Shaping a Minibinder for an SRPBCC Family Protein

A phenylalanine in a surface loop marked the binding site on the target, an SRPBCC family protein from Archangium. The binder was a 92-residue design with three helices. All structures and binding outcomes here were computational predictions, plausible estimates rather than measured results.

Target sequence: MIDMKRDVVSTTDREIILTRVYNAPRERVFEVWTKPEHISRWWGPHGFNTVTESMDVRPGGTWKYVMKHAEYGEFDNLITYREVVRPERLVYSHGTSTEVEQFHVTVTFEDQGGKTRLTMHSVWPSAEAFEEVRKFGVEKGGNETLDRLTEHLARLA

Starting binder: MSEELRELKRELARIAKRLRYAGSPFASAAINLFGFDFDASEVLEFVEMALRFLREGRLKLDPESRREVRRELERLRREIRRYMAEEEAERR

The two are predicted to dock like this:
């Protein structure tokens, strides 16, 4: 059965590729990914509020943020940017320090007739690493994040 | 969700934060667990995986911390199993 809910999932044994078409120019979509006043509003699962400690969007720079849940507490997070090509591409790593990568993500922003075709390509270091997190909703979490981006962009229009 | 399960999830959240600092490969899964309102069996699976990683030496913990985390995870596993058994017995 095919569900055409604006996403196409392609996987290998350690990769997830998610695709969306957003009704906004790519400069706008790139902006909401790279400005703390924006990304804090749509990032992460429901029930969490994101608070940015610092954000430096350049190769070698970091986004340090805290995800806060009223009942379950606070979770420090670190993203390290590897590539920043405005307005078309971001590459970043998730990890506990700038020298540790738990997985990395490539986000591309393609112009499509004034809209944006966004591709989010997540890669884990091994098939074992991917299998250990897959059952705990990482694909669903990625889709929810991209759905929340849709909602955020709609509020700006 | 019952208050008992909510308390068990709060206990797991404290342990999950510690596992994240110990280099857990499923650190993001802890956030998804609490964001997606997983049921007791899914919480139990997380605890079982954490215990397996601990047993296999895949977490960076000093010996005292390792004993403490193992003790807490084993206690939590027992409490979750008790909760699930009580919940099953009440279905009528």
């Amino acid at each position: 059965m095919i569900d055409m809910k604006r996403d196409v999932v392609s996987t290998t044994d350690r990769e997830i590729i998610l695709t969306r078409v957003y009704n906004a120019p790519r400069e706008r979509v790139f902006e909401v990914w790279t400005k703390p006043e924006h990304i804090s509003r749509w990032w992460g699962p429901h029930g969490f509020n994101t608070v940015t400690e610092s954000m430096d969007v350049r190769p070698g720079g970091t986004w340090k943020y805290v995800m806060k849940h009223a009942e379950y507490g606070e979770f420090d997070n670190l993203i390290t940017y590897r590539e920043v090509v405005r307005p078309e591409r971001l590459v970043y790593s998730h990890g506990t320090s700038t020298e540790v990568e738990q997985f990395h993500v490539t986000v591309t922003f393609e112009d499509q007739g004034g809209k944006t075709r966004l591709t989010m390509h997540s890669v884990w270091p091994s098939a074992e690493a991917f299998e250990e997190v897959r059952k705990f909703g990482v694909e669903k979490g990625g889709n929810e994040t991209l759905d929340r981006l849709t909602e955020h962009l709609a509020r700006l229009a | 969700m019952s208050e008992e399960l909510r308390e068990l999830k709060r206990e797991l959240a404290r342990i999950a934060k510690r596992l994240r600092y110990a280099g857990s490969p499923f650190a993001s899964a802890a956030i998804n667990l609490f964001g997606f309102d997983f049921d007791a069996s899914e919480v139990l699976e997380f605890v079982e995986m954490a215990l397996r990683f601990l047993r296999e030496g895949r977490l960076k913990l000093d010996p005292e911390s390792r004993r403490e985390v193992r003790r807490e995870l084993e206690r939590l596993r027992r409490e979750i199993r008790r909760y699930m058994a009580e919940e099953e017995a009440e279905r009528r």

That phenylalanine, the target's F136, lay against the binder's second and third helices, near the target's charged E132 and K135. The binder's first helix ran past the target's E71 and Y72, and its second also reached a nonpolar patch formed by the target's P45, F48, M67 and F75. Every swap below was made in the binder, and each trial was compared with the best design so far.

Trial 1 was R6->M + R10->N. Both arginines, in the first helix, formed salt bridges with the target's E71. The short version was likely worse binding. The neutral replacements only grazed E71 and Y72, and a new salt bridge from the binder's R20 to the target's D76 apparently did not compensate.

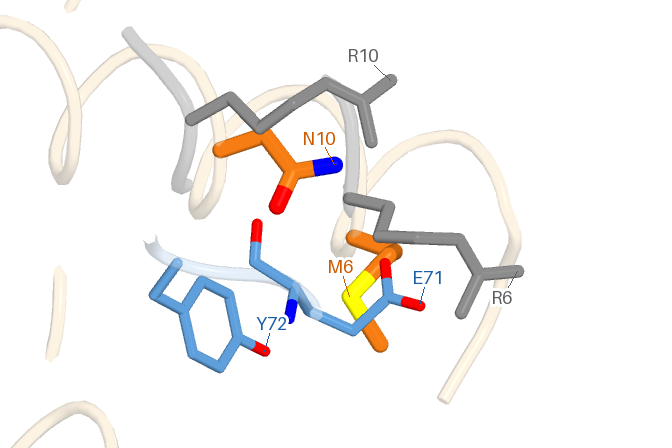
R10->N and R6->M beside the target's E71 and Y72, with old side chains gray, new ones orange and target residues blue. Only one of the repeated predictions is pictured each time, with dashes for its possible hydrogen bonds; some don't hold up in repeat predictions, and the text doesn't count them.

Trial 2 was I31->F + G35->F. I31, in the second helix, rested on the whole nonpolar patch, while loop residue G35 skimmed its edge. The variant's predicted hold on the target was weaker. F31 kept only the target's F75, and F35 took over P45 and F48. Two rings seemed to suit the patch less well than one branched side chain.

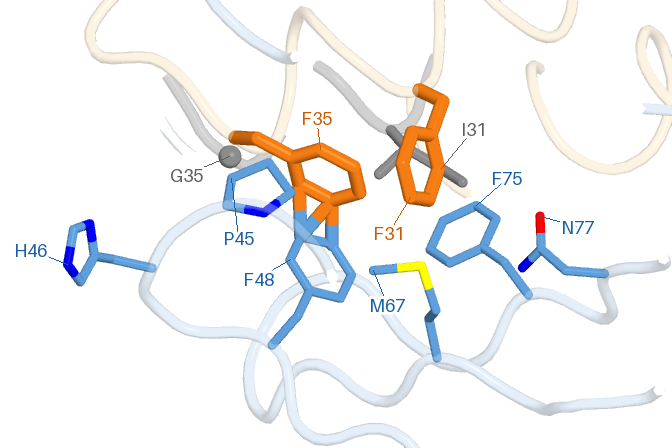
I31->F and G35->F near the target's P45, F48, M67 and F75.

Trial 3 was R6->Y + I31->Q + F36->L. R6 paired with the target's E71, I31 covered the patch, and loop residue F36 lay on the target's K140, G141 and E144. The modeled complex suggested looser binding. L36 stayed nearby, while Y6 and Q31 hydrogen-bonded to the target's E71 and N77, respectively. Those bonds may have been poor returns for a salt bridge and packing against P45 and F48.

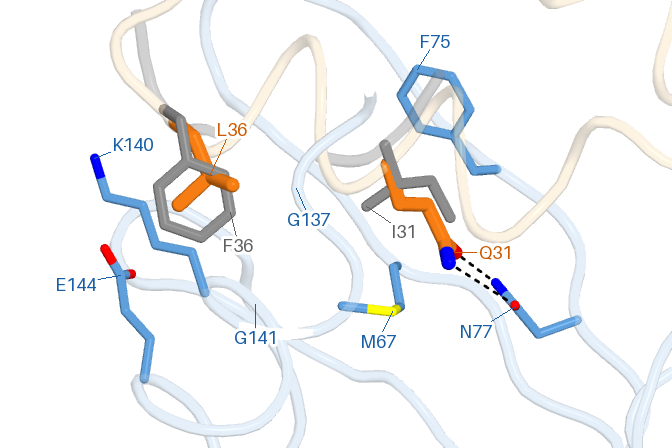
I31->Q and F36->L with the target's M67, F75, N77, K140 and E144.

Trial 4 was N32->I + R52->Y. N32, in the second helix, sat against the target's G137, and R52, in the third, just reached its E132. The predicted outcome was a loss. I32 shifted to the target's V138, and Y52 found no lasting partner. Glycine leaves backbone exposed, which may suit an amide better than a hydrocarbon.

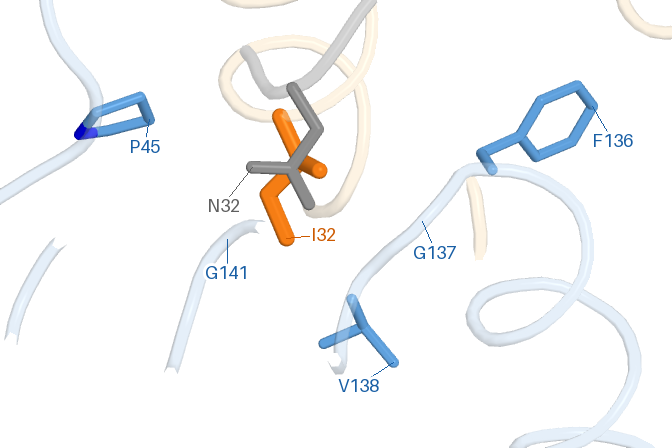
N32->I beside the target's F136, G137 and V138.

Trial 5 was K9->E + A29->P. K9 leaned on the target's Y72, and A29 on its F136. In short, binding was likely much worse. The model could not place the binder reliably, leaving no contacts to inspect. Proline may have distorted the second helix, or E9 may have repelled the target's E71.

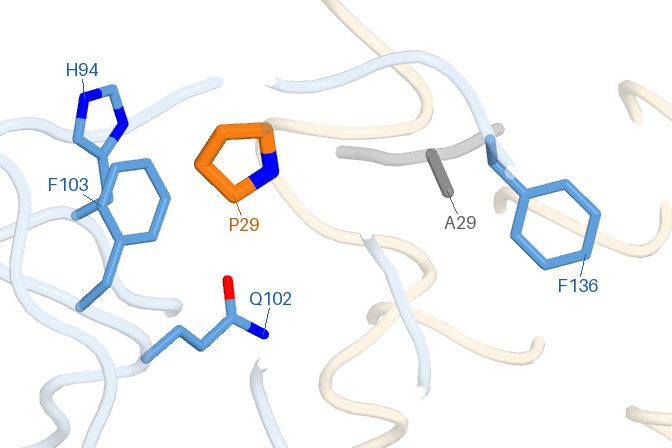
A29->P, laid onto the earlier pose, near the target's Q102 and F136.

Trial 6 was P25->R + F34->L + M49->I. Loop residue P25 brushed the target's E132 and V133, F34 met its Y72 and F75, and M49 its E132 and F136. The binder's predicted hold was essentially unchanged, and the swaps were not kept. R25 reached the target's A129, L34 retained Y72, and I49 retained F136, which the binder's L33 also met. Small gains and losses may have canceled.

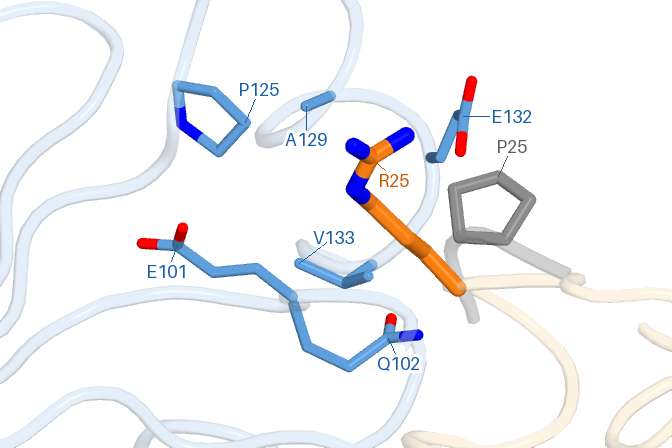
P25->R near the target's A129, E132 and V133.

Trial 7 was K9->L + N32->H + F38->Y. The old residues touched the target's Y72, G137 and F136, respectively. The model suggested that these swaps loosened binding. Yet L9 kept Y72, H32 spread over the target's G137, V138 and G141, and Y38 hydrogen-bonded to the F136 backbone. The contacts did not explain the decline.

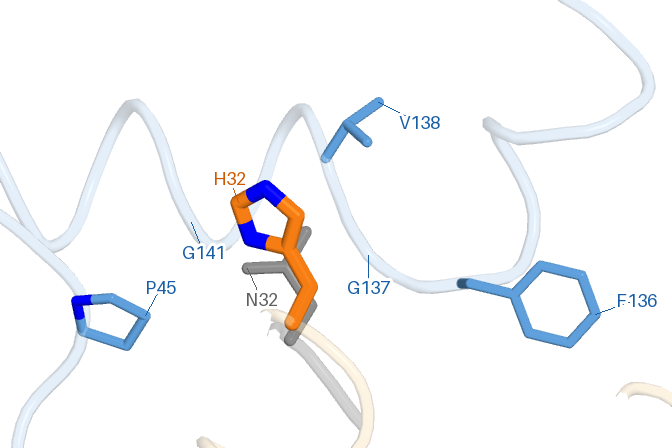
N32->H beside the target's G137, V138 and G141.

Trial 8 was K9->E + F38->E + E45->Q. K9 met the target's Y72, F38 and E45 both met its F136, and E45 also paired with its K135. The computed outcome was a large loss, with no dependable placement. Putting a charge beside the F136 ring and removing the partner of K135 were both plausible causes, as was E9 again.

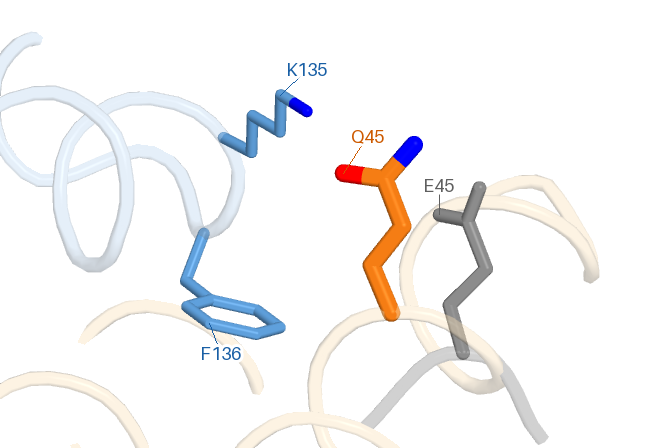
E45->Q beside the target's K135 and F136.

Trial 9 was A13->R + A29->D + F46->Y. A13 touched the target's Y72, while A29 and F46 flanked its F136. The verdict was likely much worse binding. No trustworthy complex emerged. Each swap put a larger, more polar group against a target ring, perhaps crowding it or burying a group that preferred water.

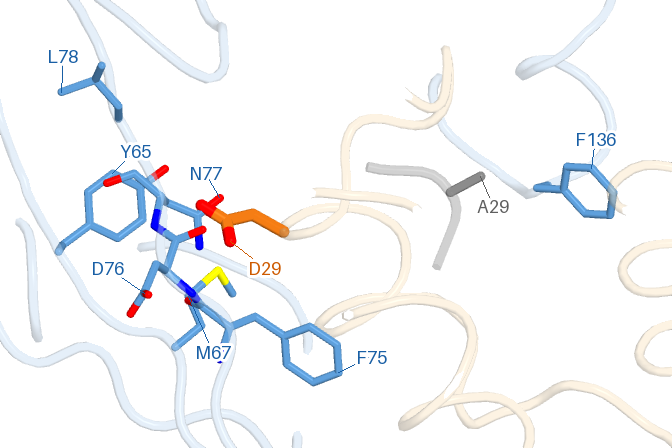
A29->D, laid onto the earlier pose, with the target's F75, N77 and F136.

Trial 10 was F36->D + F38->Y, in the loop after the second helix. F36 lay on the target's K140, G141 and E144, and F38 on its F136. The predicted hold was stronger, making this the best design so far. D36 had no persistent contact, but Y38 settled on the target's G137 and K140, while the binder's D37 reached K140 and its L33 reached F136. The loop may have found a better seat. Since Y38 had also appeared in trial 7, neither swap could take sole credit.

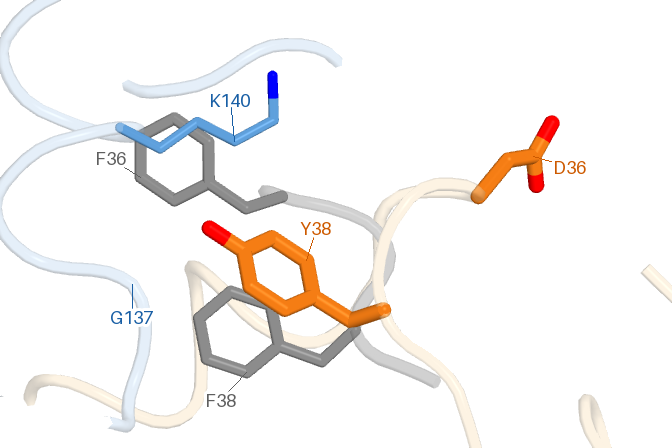
F36->D and F38->Y by the target's G137 and K140, with the old binder laid onto the new pose.

Trial 11, built on that new design, was I31->V + F34->D. I31 covered the patch, and F34 now touched the target's F48, Y72 and F75. The model suggested far looser binding and gave no reliable pose. Leucine at 34 had been tolerated in trial 6, so a charge among those rings was a likely problem, though the shorter V31 may have contributed.

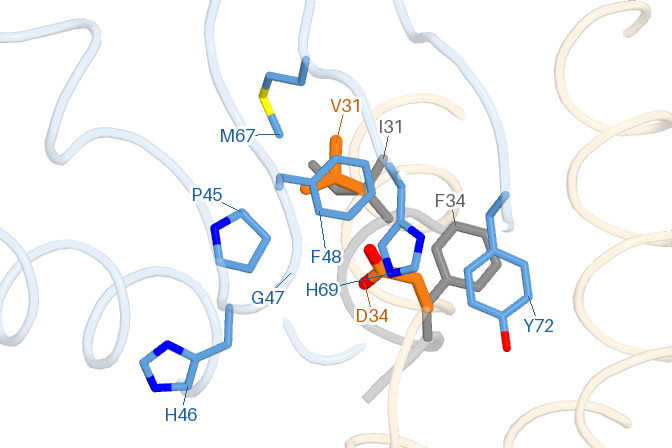
I31->V and F34->D, laid onto the earlier pose, near the target's P45, F48, M67 and Y72.

Trial 12 was F26->Y + F53->L. Loop residue F26 rested on the target's F136, and F53, in the third helix, on its E132. The predicted result was a large loss. Neither replacement held a contact, and the binder's R58 lost its salt bridge to E132. The fit at 26 may have left no room for a hydroxyl, and leucine may have lacked the reach of a ring.

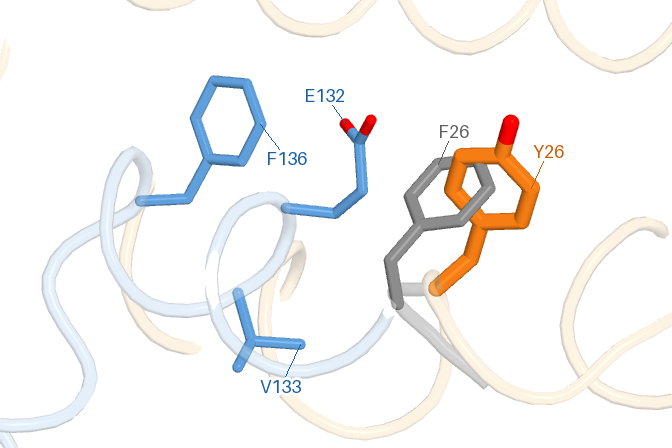
F26->Y near the target's E132, V133 and F136.

Trial 13 was F26->L + I31->A + F53->M, replacing residues that touched the target's F136, nonpolar patch and E132, respectively. In brief, binding was likely much worse. L26 lost F136, A31 reached only the target's F48, and M53 scarcely met E132. The smaller side chains probably left gaps on both sides of the site.

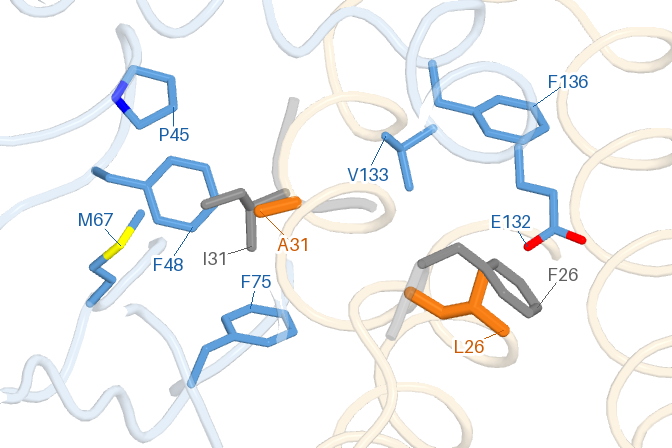
I31->A and F26->L with the target's P45, F48, M67, F75 and F136.

Trial 14 was N32->P + F34->Y. In the best design so far, N32 hydrogen-bonded to the target's backbone at F136 and G137, and F34 lay among its F48, Y72 and F75. The modeled hold was far weaker. Y34 kept the same neighbors, while P32 touched the target loop without bonding to it, and the binder's F26 lost F136. Proline, which cannot donate a hydrogen bond and strains helices, was the likelier culprit.

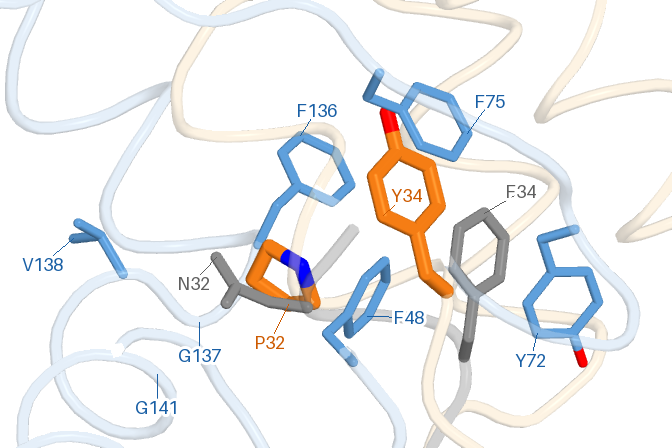
F34->Y and N32->P with the target's F48, Y72, F75, F136 and G137.

Trial 15 was F26->L + N32->D. F26 packed against the target's F136, and N32 bonded to that loop's backbone. The model pointed to much looser binding, with no credible placement. Aspartate has asparagine's shape but cannot donate hydrogen bonds to backbone carbonyls. That may have mattered, though L26 had also accompanied a large predicted loss in trial 13.

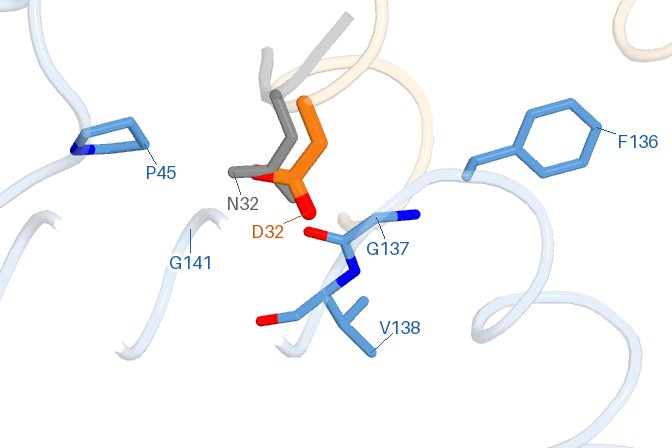
N32->D beside the target's F136, G137 and V138.

Trial 16 was R6->Y + N32->E + E45->L. R6 and E45 formed salt bridges with the target's E71 and K135, and N32 held its loop backbone. The computed outcome was a large loss, and the binder's position was uncertain. Removing both charge pairs and the amide probably cost too much polar anchoring.

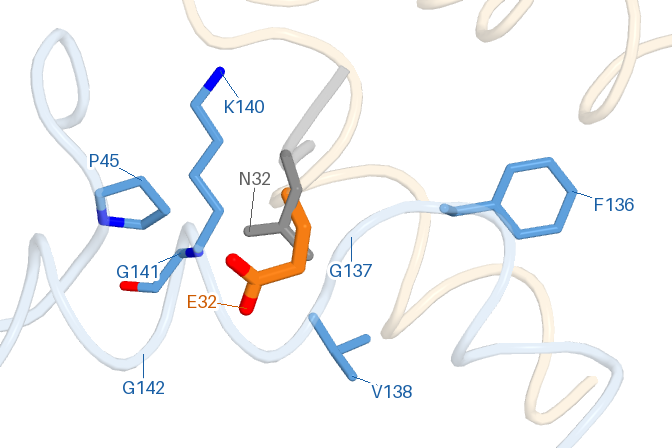
N32->E near the target's F136, G137 and K140.

Trial 17 was F26->E + R52->A. F26 met the target's F136, and R52 now paired with its E132. The short answer was likely much worse binding. No dependable pose was found, but the swaps brought an acid near E132 while removing a positive partner, so repulsion may have compounded the loss of ring packing.

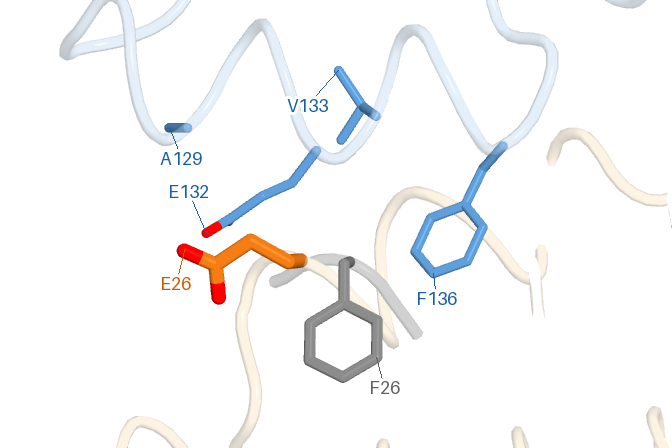
F26->E near the target's E132 and F136.

Trial 18 was K17->R + M49->T + F53->Y. K17, in the first helix, grazed the target's E74, M49 lay on its E132 and F136, and F53 on E132. The predicted hold was stronger, and the swaps were kept. R17 packed against the target's F75, T49 hydrogen-bonded to its K135, and Y53 stayed on E132. Polar groups plausibly suited this charged rim, though no swap was tested alone.

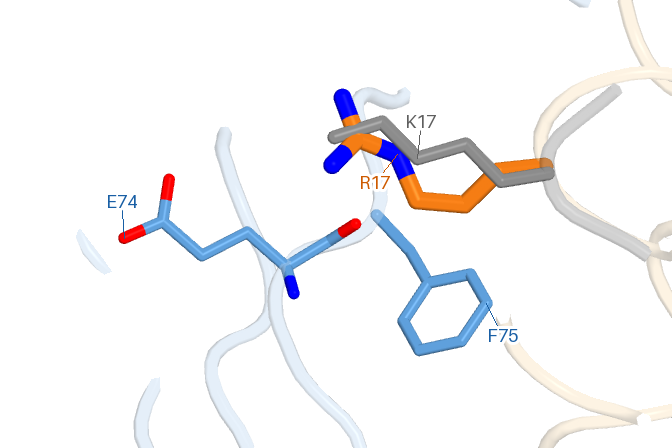
K17->R beside the target's E74 and F75.

The best design overall thus carried K17->R + F36->D + F38->Y + M49->T + F53->Y. It had a confidently modeled interface and was predicted to bind far better than the start.

Final binder: MSEELRELKRELARIARRLRYAGSPFASAAINLFGDDYDASEVLEFVETALRYLREGRLKLDPESRREVRRELERLRREIRRYMAEEEAERR

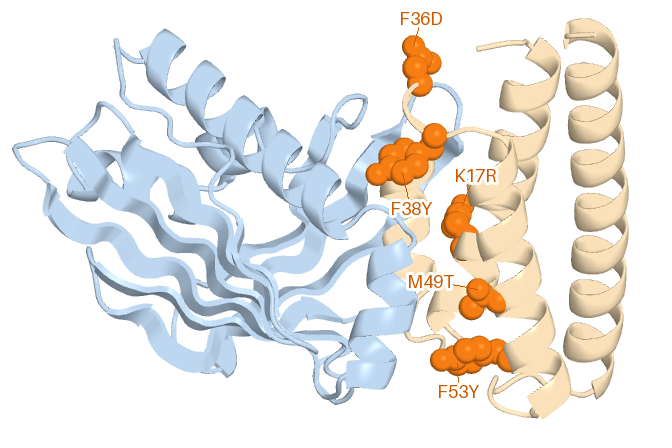
The whole final complex, with the target pale blue, the binder pale orange and side chains that differ from the start as orange spheres.

Because swaps came in groups, the lessons for single positions remained inferences. The predictions favored surrounding the target's F136 with nonpolar binder residues, including F26, L33 and F46, and keeping N32 to bond with the loop backbone. On the target's nonpolar patch they favored isoleucine at binder position 31 and a hydrophobic residue at 34, phenylalanine or perhaps leucine.

Around the rim, they favored complementary polar partners: R6 and R10 for the target's E71, E45 and T49 for its K135, R52 and a ring at 53 for its E132, and D37 and Y38 for its K140, with aspartate rather than a ring at 36. The changes to avoid were prolines in the second helix, acids at binder positions 9, 26, 29, 32, 34 and 38, and replacements for F26, I31 or N32, since every variant that altered one of those three was predicted to bind less well.